# Nanobody swaps on a helical face of a Pyrococcus furiosus protein

The target was a glycosyltransferase subfamily 4-like N-terminal domain-containing protein from Pyrococcus furiosus, possibly represented here by a single domain. The site was a largely hydrophobic, helical surface with positive charge at its edge.

Target sequence: MDLAILSSYGLNSDGGGVKVYTQNLVKALQKRGIRLFLLIRKGEPTEVEEKLSKNQVFYVIKATRRLNKLKPKFVLSQGGWFTVIPTMIYKMLHPKAKIIHLYHTHCDPPKSVKQKIARNPSSHHL

Starting nanobody (VHH, 116 residues): EVQLVESGGGLVQAGGSLRLFCAASGFISSGHVVAWLRQAPGKRREWVALIVPNGITDYADSVKDRFTISRDNAKNTVSLQMNSLKPEDTAIYFCARFVSGPFLLWGQGTQVTVSS

A model of the two together, with the target as the first chain:
Amino acid sequence: MDLAILSSYGLNSDGGGVKVYTQNLVKALQKRGIRLFLLIRKGEPTEVEEKLSKNQVFYVIKATRRLNKLKPKFVLSQGGWFTVIPTMIYKMLHPKAKIIHLYHTHCDPPKSVKQKIARNPSSHHL
Amino acid sequence: EVQLVESGGGLVQAGGSLRLFCAASGFISSGHVVAWLRQAPGKRREWVALIVPNGITDYADSVKDRFTISRDNAKNTVSLQMNSLKPEDTAIYFCARFVSGPFLLWGQGTQVTVSS
């Protein structure tokens, strides 16, 4: 497993710029041969997704367990505190893992500017 | 500057019990996720237990039913009750507290040694 993505919305979720960004990112990564899996809160999961819980607190618990089983080389946290916490626990357990925290200032998609990607999770906030 | 301090470690015989405490050395708000982790010499760090703001807990399979994590909101402390200790529980135990956003506080750890 190369990349795990923690997100509220997955590939089949309704509306919003975060959804469109996620779809485009996943398509681009899959075209490059990246093996990825999404741990989502909402929406109908595809073959590369798992719906953990709509409830943010239960999501933290389940995502923590699932990351430790998946053992991804990279983790992308996309969302609020409930995606960041499981990611940081995973980093403490697997120091060689690379963590990327991706924040959207609103539901709007990025226009002409690339998203910031943090490669050092202990010191990066976007 | 806030630091977490783990305490309550020590030497105990197999089958015995210990209670670890995680306390902050300064002001911190309550209601955050707290996790216990451990690392034995020459081994990977592993997750032990967590408690979320609403009081729900979860445990690694290796310690389930023997360890209990609990929170004292009045004292703003978290404890780990460890019962039926085994030699394989020997490790440095770390408390990690996750505050708003990506902020993480952790301590230096407390040594637990379980002898046969």

All structures and binding outcomes described here were predicted by computer, and none was measured. Residues are numbered sequentially along each chain, without an antibody numbering scheme. Each variant was made from, and compared with, the best design so far, called the parent.

In the starting model, the nanobody's CDR2 covered target Val57, Phe58 and Ile61, while binder Asp58 and Asp61 formed salt bridges with target Arg65. Phe98 in CDR3 lay against target Ile85, Met88 and Ile89, and binder Leu37, Ala96, Leu104 and Trp106 gathered around target Met92.

## CDR2 and CDR3 across the helices

With L50G+F98Y, predicted affinity fell sharply. In the parent, CDR2 Leu50 touched target Ile61 and CDR3 Phe98 met target Ile85, Met88 and Ile89, but the variant could not be placed reliably. Glycine removes a hydrophobic side chain and tyrosine brings a hydroxyl to a nonpolar patch, so either swap may have hurt.

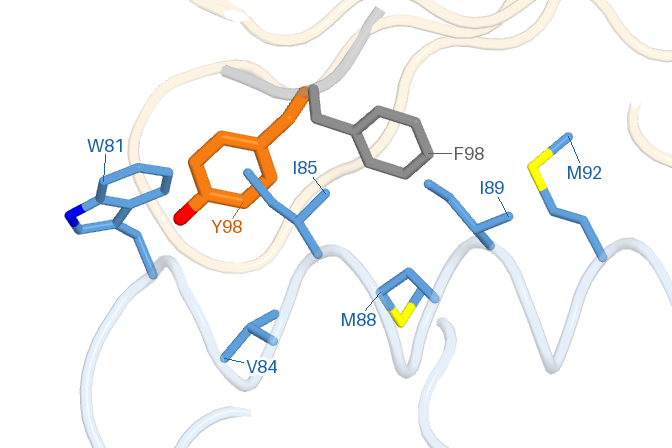
F98Y is overlaid on the parent's pose, with the old side chain gray, the new one orange and target residues, including Ile85, Met88 and Ile89, blue. Throughout, dashed lines are the polar contacts of just the one model drawn; the text goes by what most predictions agree on, which may be fewer bonds.

The I56V+G101S variant was expected to be a stronger binder and became the parent. CDR2 Val56 kept isoleucine's contacts with target Phe58 and Ile61. CDR3 Gly101 had grazed target Val84, whereas serine made no lasting contact. The nanobody shifted, bringing its Pro53 onto target Val57 and its Phe103 onto target Val84 and Ile85, so the benefit may have been indirect.

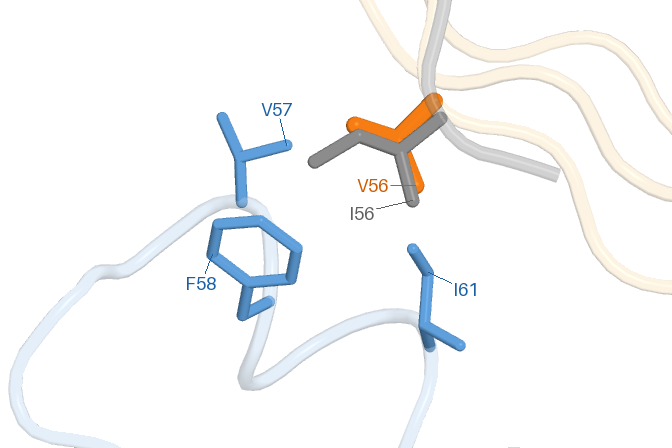
I56V is shown beside target Val57, Phe58 and Ile61.

D58Y+A96F lowered predicted affinity greatly. CDR2 Asp58 had touched target Ile61 and paired with target Arg65, and CDR3 Ala96 had rested against target Met92. No dependable binding arrangement emerged. Loss of the negative charge and crowding by the new rings were both plausible causes.

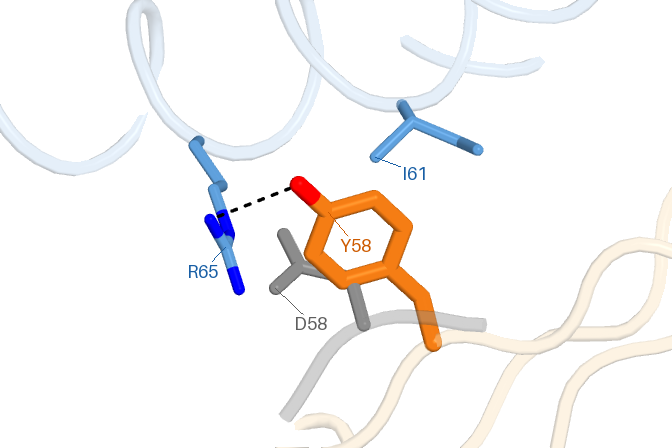
D58Y is shown with target Ile61 and Arg65.

For Y59F+F98L, predicted affinity dropped steeply, and the binding geometry was uncertain. CDR2 Tyr59 had hydrogen-bonded to target Arg65 through its backbone, which phenylalanine could in principle also do. Leucine at binder position 98 may have covered target Ile85, Met88 and Ile89 less well than the flat ring, though the swaps were not separated.

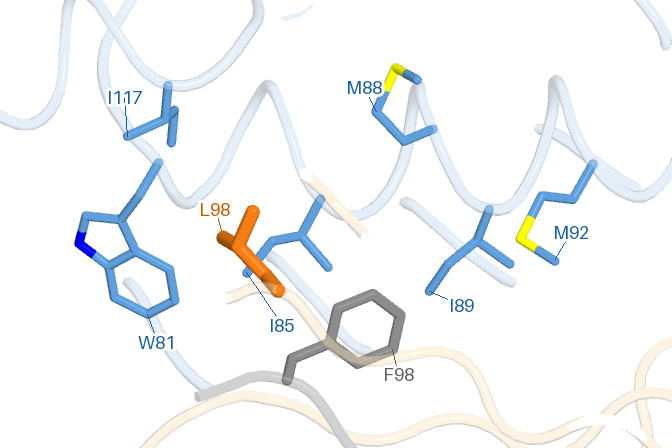
F98L appears among target Trp81, Ile85, Met88, Ile89 and Met92.

## CDR1 beside target Ile85 and Ile89

V33G+A35V was expected to be a weaker binder. Binder Gly33 kept little of valine's contact with target Ile85, while Val35 reached target Ile89 more fully than alanine had. As the nanobody moved, its Pro53 traded target Val57 for Trp81 and its Val56 gained Val57, but its Leu50 and Val52 both left target Ile61. The lost packing apparently outweighed the gains.

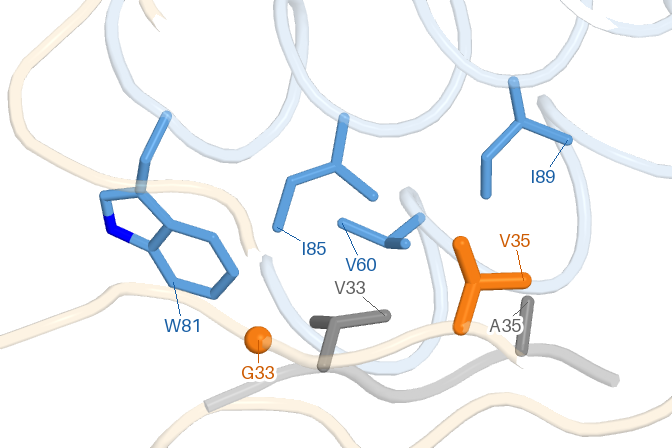
V33G+A35V is shown with target Val60, Trp81, Ile85 and Ile89.

## Around target Ile61, Arg65 and Val84

L50M+D58Q brought a large fall in predicted affinity. Binder Leu50 and Asp58 had both touched target Ile61, with the aspartate also bridging to target Arg65. The variant had no reliable placement to inspect, but neutral glutamine cannot form that salt bridge, and flexible methionine may have fitted differently from leucine.

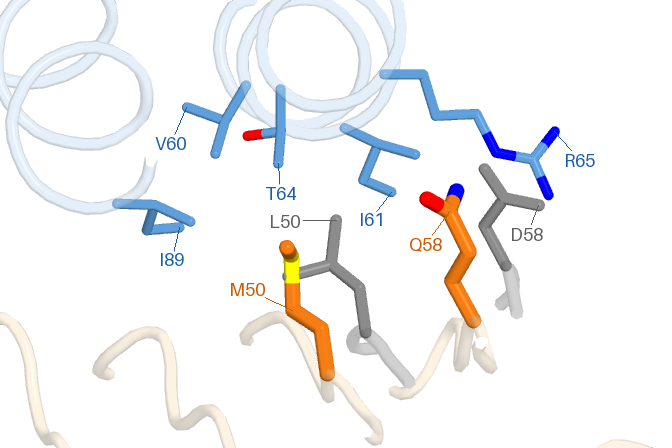
L50M+D58Q is drawn near target Val60, Ile61, Thr64 and Arg65.

Predicted affinity fell with D58G+F103Y. Binder Gly58 lost the salt bridge and only brushed target Ile61 and Arg65, while CDR3 Tyr103 gave up phenylalanine's contacts with target Val84 and Ile85. Binder Pro53 also left target Val57. New framework contacts, from Arg45 to target Leu93 and from Trp47 to target Thr64, seemingly did not compensate.

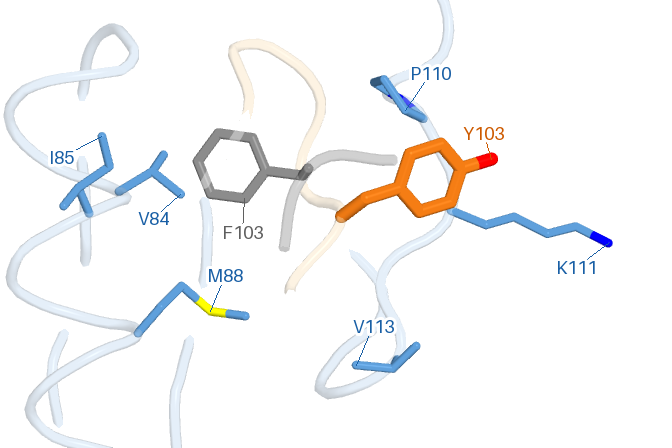
F103Y is shown with target Val84, Ile85, Met88 and Pro110.

V52A+A96D was expected to be a much weaker binder, and its position on the target was unresolved. CDR2 Val52 had touched target Val57 and Ile61, which alanine would reach less easily. Aspartate at binder position 96 put a charge where alanine had met target Met92, probably a costly place to shed water.

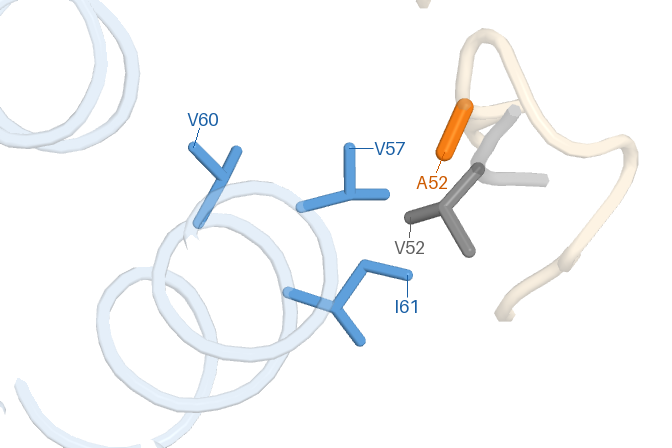
V52A appears beside target Val57, Val60 and Ile61.

With L50P+F103L, predicted affinity fell far below the parent's. Binder Leu50 had contacted target Ile61, and binder Phe103 target Val84 and Ile85, but no trustworthy complex showed what replaced those contacts. Proline restricts the backbone and lacks an amide hydrogen, so it may have disturbed the strand leading into CDR2.

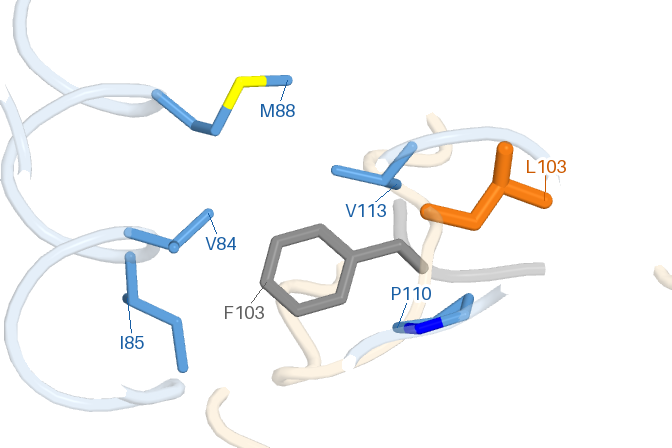
F103L is overlaid on the parent's pose near target Val84, Ile85 and Met88.

## CDR2 along the helix from target Val57 to Arg65

V52F+V99S raised predicted affinity greatly and became the parent. Binder Phe52 kept valine's contacts with target Val57 and Ile61 and extended to Val60. CDR3 position 99 made no steady contact before or after, so fuller hydrophobic coverage by the ring was the likelier explanation, although it was not isolated. In the shifted complex, binder Val56 moved from target Phe58 to Val57, binder Leu50 left target Ile61, and binder Pro53 left target Val57.

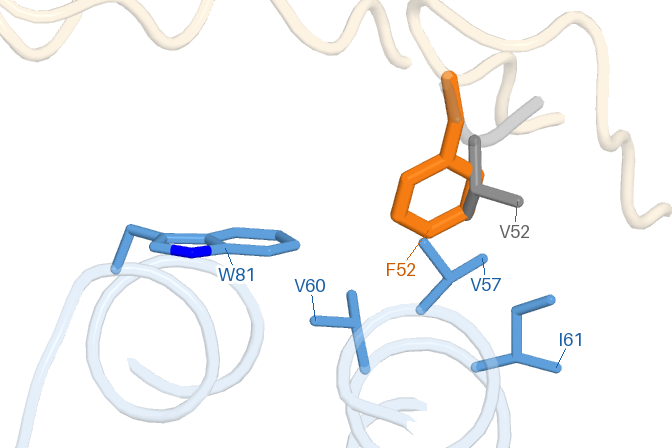
V52F is shown with target Val57, Val60, Ile61 and Trp81.

The F52I+D58E variant was expected to be a far weaker binder and could not be positioned with confidence. Isoleucine may have lacked the ring's reach across target Val57, Val60 and Ile61. Glutamate preserved the charge at binder position 58, but its extra methylene could have misaligned the salt bridge to target Arg65.

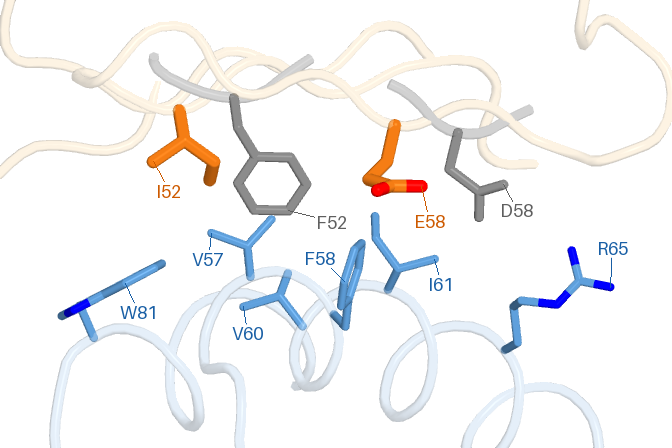
F52I+D58E is drawn beside target Val57, Val60, Ile61 and Arg65.

F52W+Y59W sent predicted affinity sharply down. Binder Trp52 held target Val60 and Ile61 but exchanged Val57 for Thr64, and binder Trp59 lost the backbone hydrogen bond to target Arg65. Binder Trp47, Val56 and Asp58 also lost packing against target Arg65, Val57 and Ile61, respectively. The bulky indoles may have pushed CDR2 out of register.

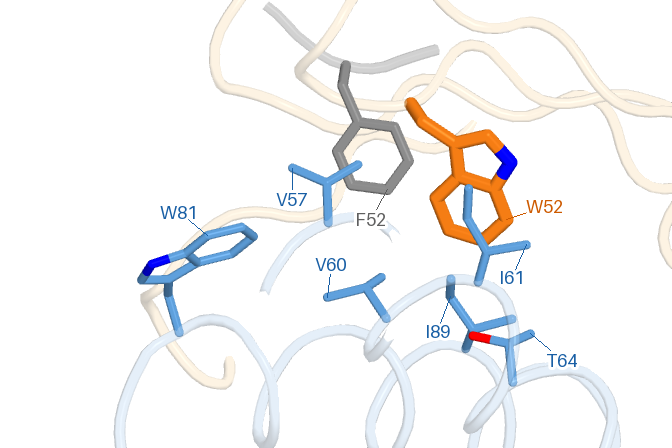
F52W appears among target Val57, Val60, Ile61 and Thr64.

For T57I+D58Q, the fall in predicted affinity was large. CDR2 position 57 had no persistent contact in either form. Binder Gln58 still touched target Ile61 but offered target Arg65 a hydrogen bond in place of a salt bridge. Binder Asp61 lost its own bridge to that arginine, and binder Trp47 left target Leu93, suggesting that the disruption spread beyond the swapped residues.

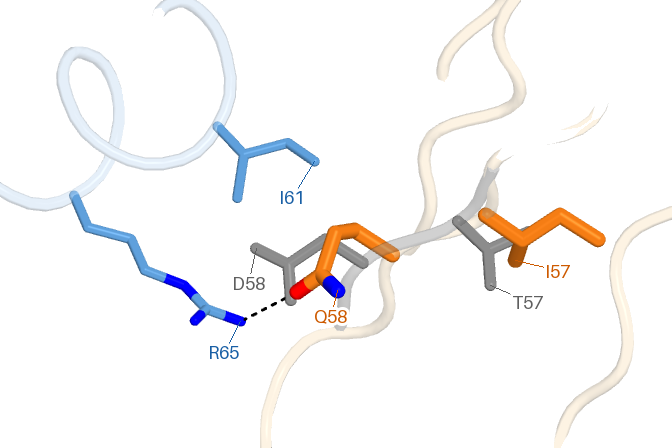
T57I+D58Q is shown with target Ile61 and Arg65.

F52M+F103L left predicted affinity about level, and the parent was kept. Binder Met52 retained target Val57 and Val60 and traded Ile61 for Trp81, while binder Leu103 lost phenylalanine's contact with target Val84. New contacts from binder Asn54 to target Val57 and from binder Pro102 to target His101 may have balanced the losses.

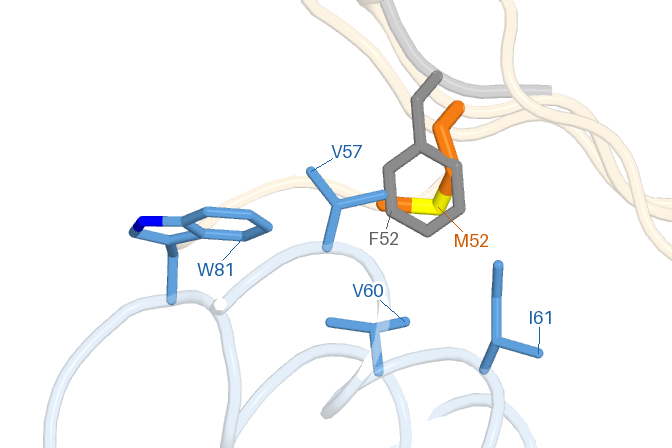
F52M is drawn with target Val57, Val60, Ile61 and Trp81.

F52L+L104V was expected to bind about as well as the parent and was not carried forward. Binder Leu52 reached target Val57, Val60 and Ile61 just as phenylalanine had, suggesting that an aromatic ring was not essential. CDR3 Val104 kept target Met92 and added Met88, while binder Asn54 and Pro102 again met target Val57 and His101, respectively.

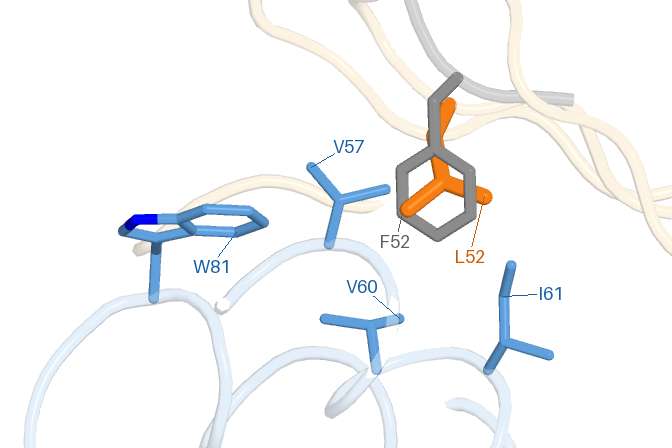
F52L appears beside target Val57, Val60, Ile61 and Trp81.

With L50W+Y59P, predicted affinity fell. Binder Leu50 had only skimmed target Ile89 in this parent, whereas tryptophan lay against target Val60, Thr64, Ile85 and Ile89. Binder Pro59 kept the backbone hydrogen bond to target Arg65. The contacts did not explain the decline, though strain from either swap was possible.

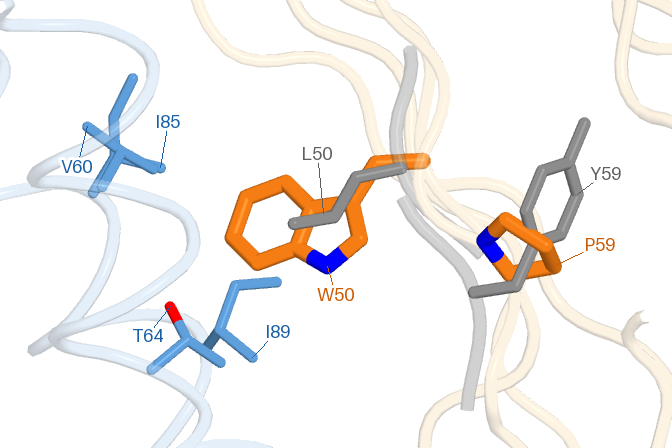
L50W+Y59P is shown with target Val60, Thr64, Ile85 and Ile89.

## CDR3 near target Trp81, Met88 and His101

Predicted affinity rose with H32Y+L104V, which became the parent. CDR1 position 32 stayed out of regular contact. Binder Val104 touched target Met88 as well as Met92, and in the shifted complex binder Pro102 gained target His101 while binder Ala96 left target Met92. L104V had made the same new contacts alongside F52L without a net gain, so it could not take sole credit.

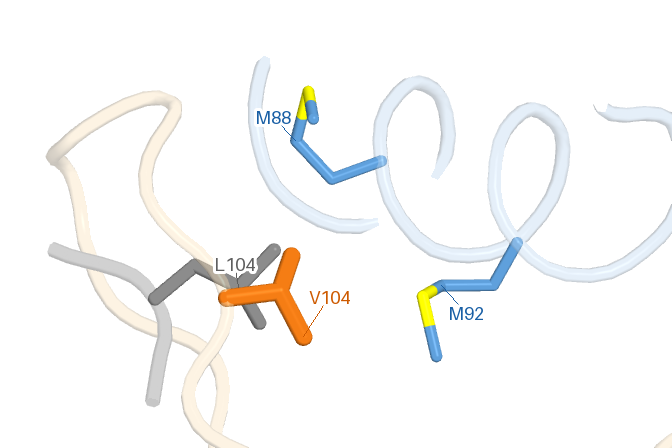
L104V is drawn beside target Met88 and Met92.

S100G+P102G made little difference to predicted affinity, so the parent stayed. CDR3 Ser100 had rested on target Trp81, and CDR3 Pro102 on target His101. After a shift, binder Gly100 only grazed target Trp81, Val84 and Ile85, and binder Gly102 lightly met target Val84 and Met88. The original contacts therefore seemed dispensable.

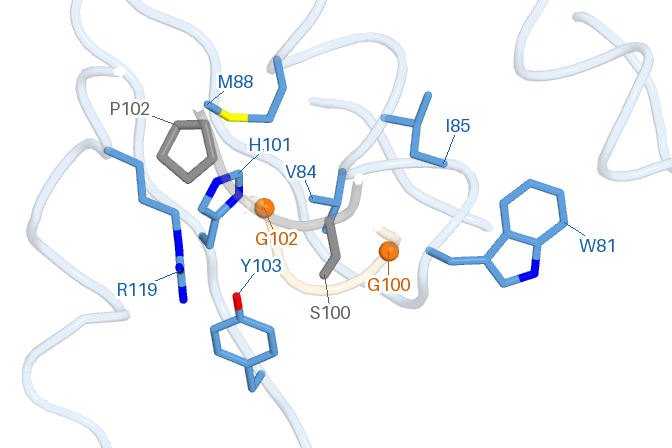
S100G+P102G appears near target Trp81, Val84, Ile85, Met88 and His101.

## The whole interface

The best design carried H32Y+V52F+I56V+V99S+G101S+L104V. It was expected to be a much stronger binder than the starting nanobody, and its interface was modelled with confidence.

Final sequence: EVQLVESGGGLVQAGGSLRLFCAASGFISSGYVVAWLRQAPGKRREWVALIFPNGVTDYADSVKDRFTISRDNAKNTVSLQMNSLKPEDTAIYFCARFSSSPFVLWGQGTQVTVSS

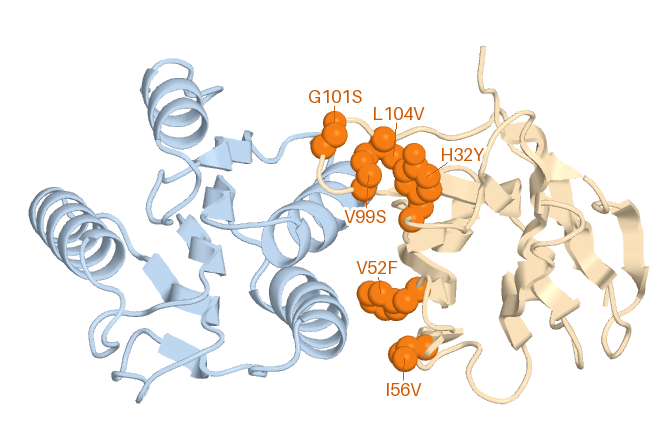
The final complex is shown with the target pale blue, the binder pale orange and the side chains that differ from the start as orange spheres.

The predictions favored hydrophobic coverage of the helices together with charge pairing at target Arg65. Because swaps came in pairs, preferences at single positions remained inferences. Over target Val57, Val60 and Ile61, binder position 52 suited a sizeable nonpolar side chain, supported by Val56. Phenylalanine was retained, and leucine and methionine variants performed comparably. Across target Ile85, Met88, Ile89 and Met92, the favored arrangement was binder Phe98 surrounded by nonpolar Val33, Leu37, Leu50, Val104 and Trp106, with binder Arg45 hydrogen-bonding to the backbone of target Met92.

Target Arg65 was best served by binder Asp58 and Asp61, alongside Trp47 and the Tyr59 backbone. Binder Arg44 remained close to target Lys71, a possible repulsion that went untested. CDR3 positions 100 and 102 appeared tolerant, whereas every variant that replaced binder Leu50, Asp58, Tyr59 or Phe98 had lower predicted affinity. The predictions favored keeping those residues, avoiding bulk or charge at binder position 96, and not shrinking the nonpolar side chains at positions 33 and 52 to glycine or alanine.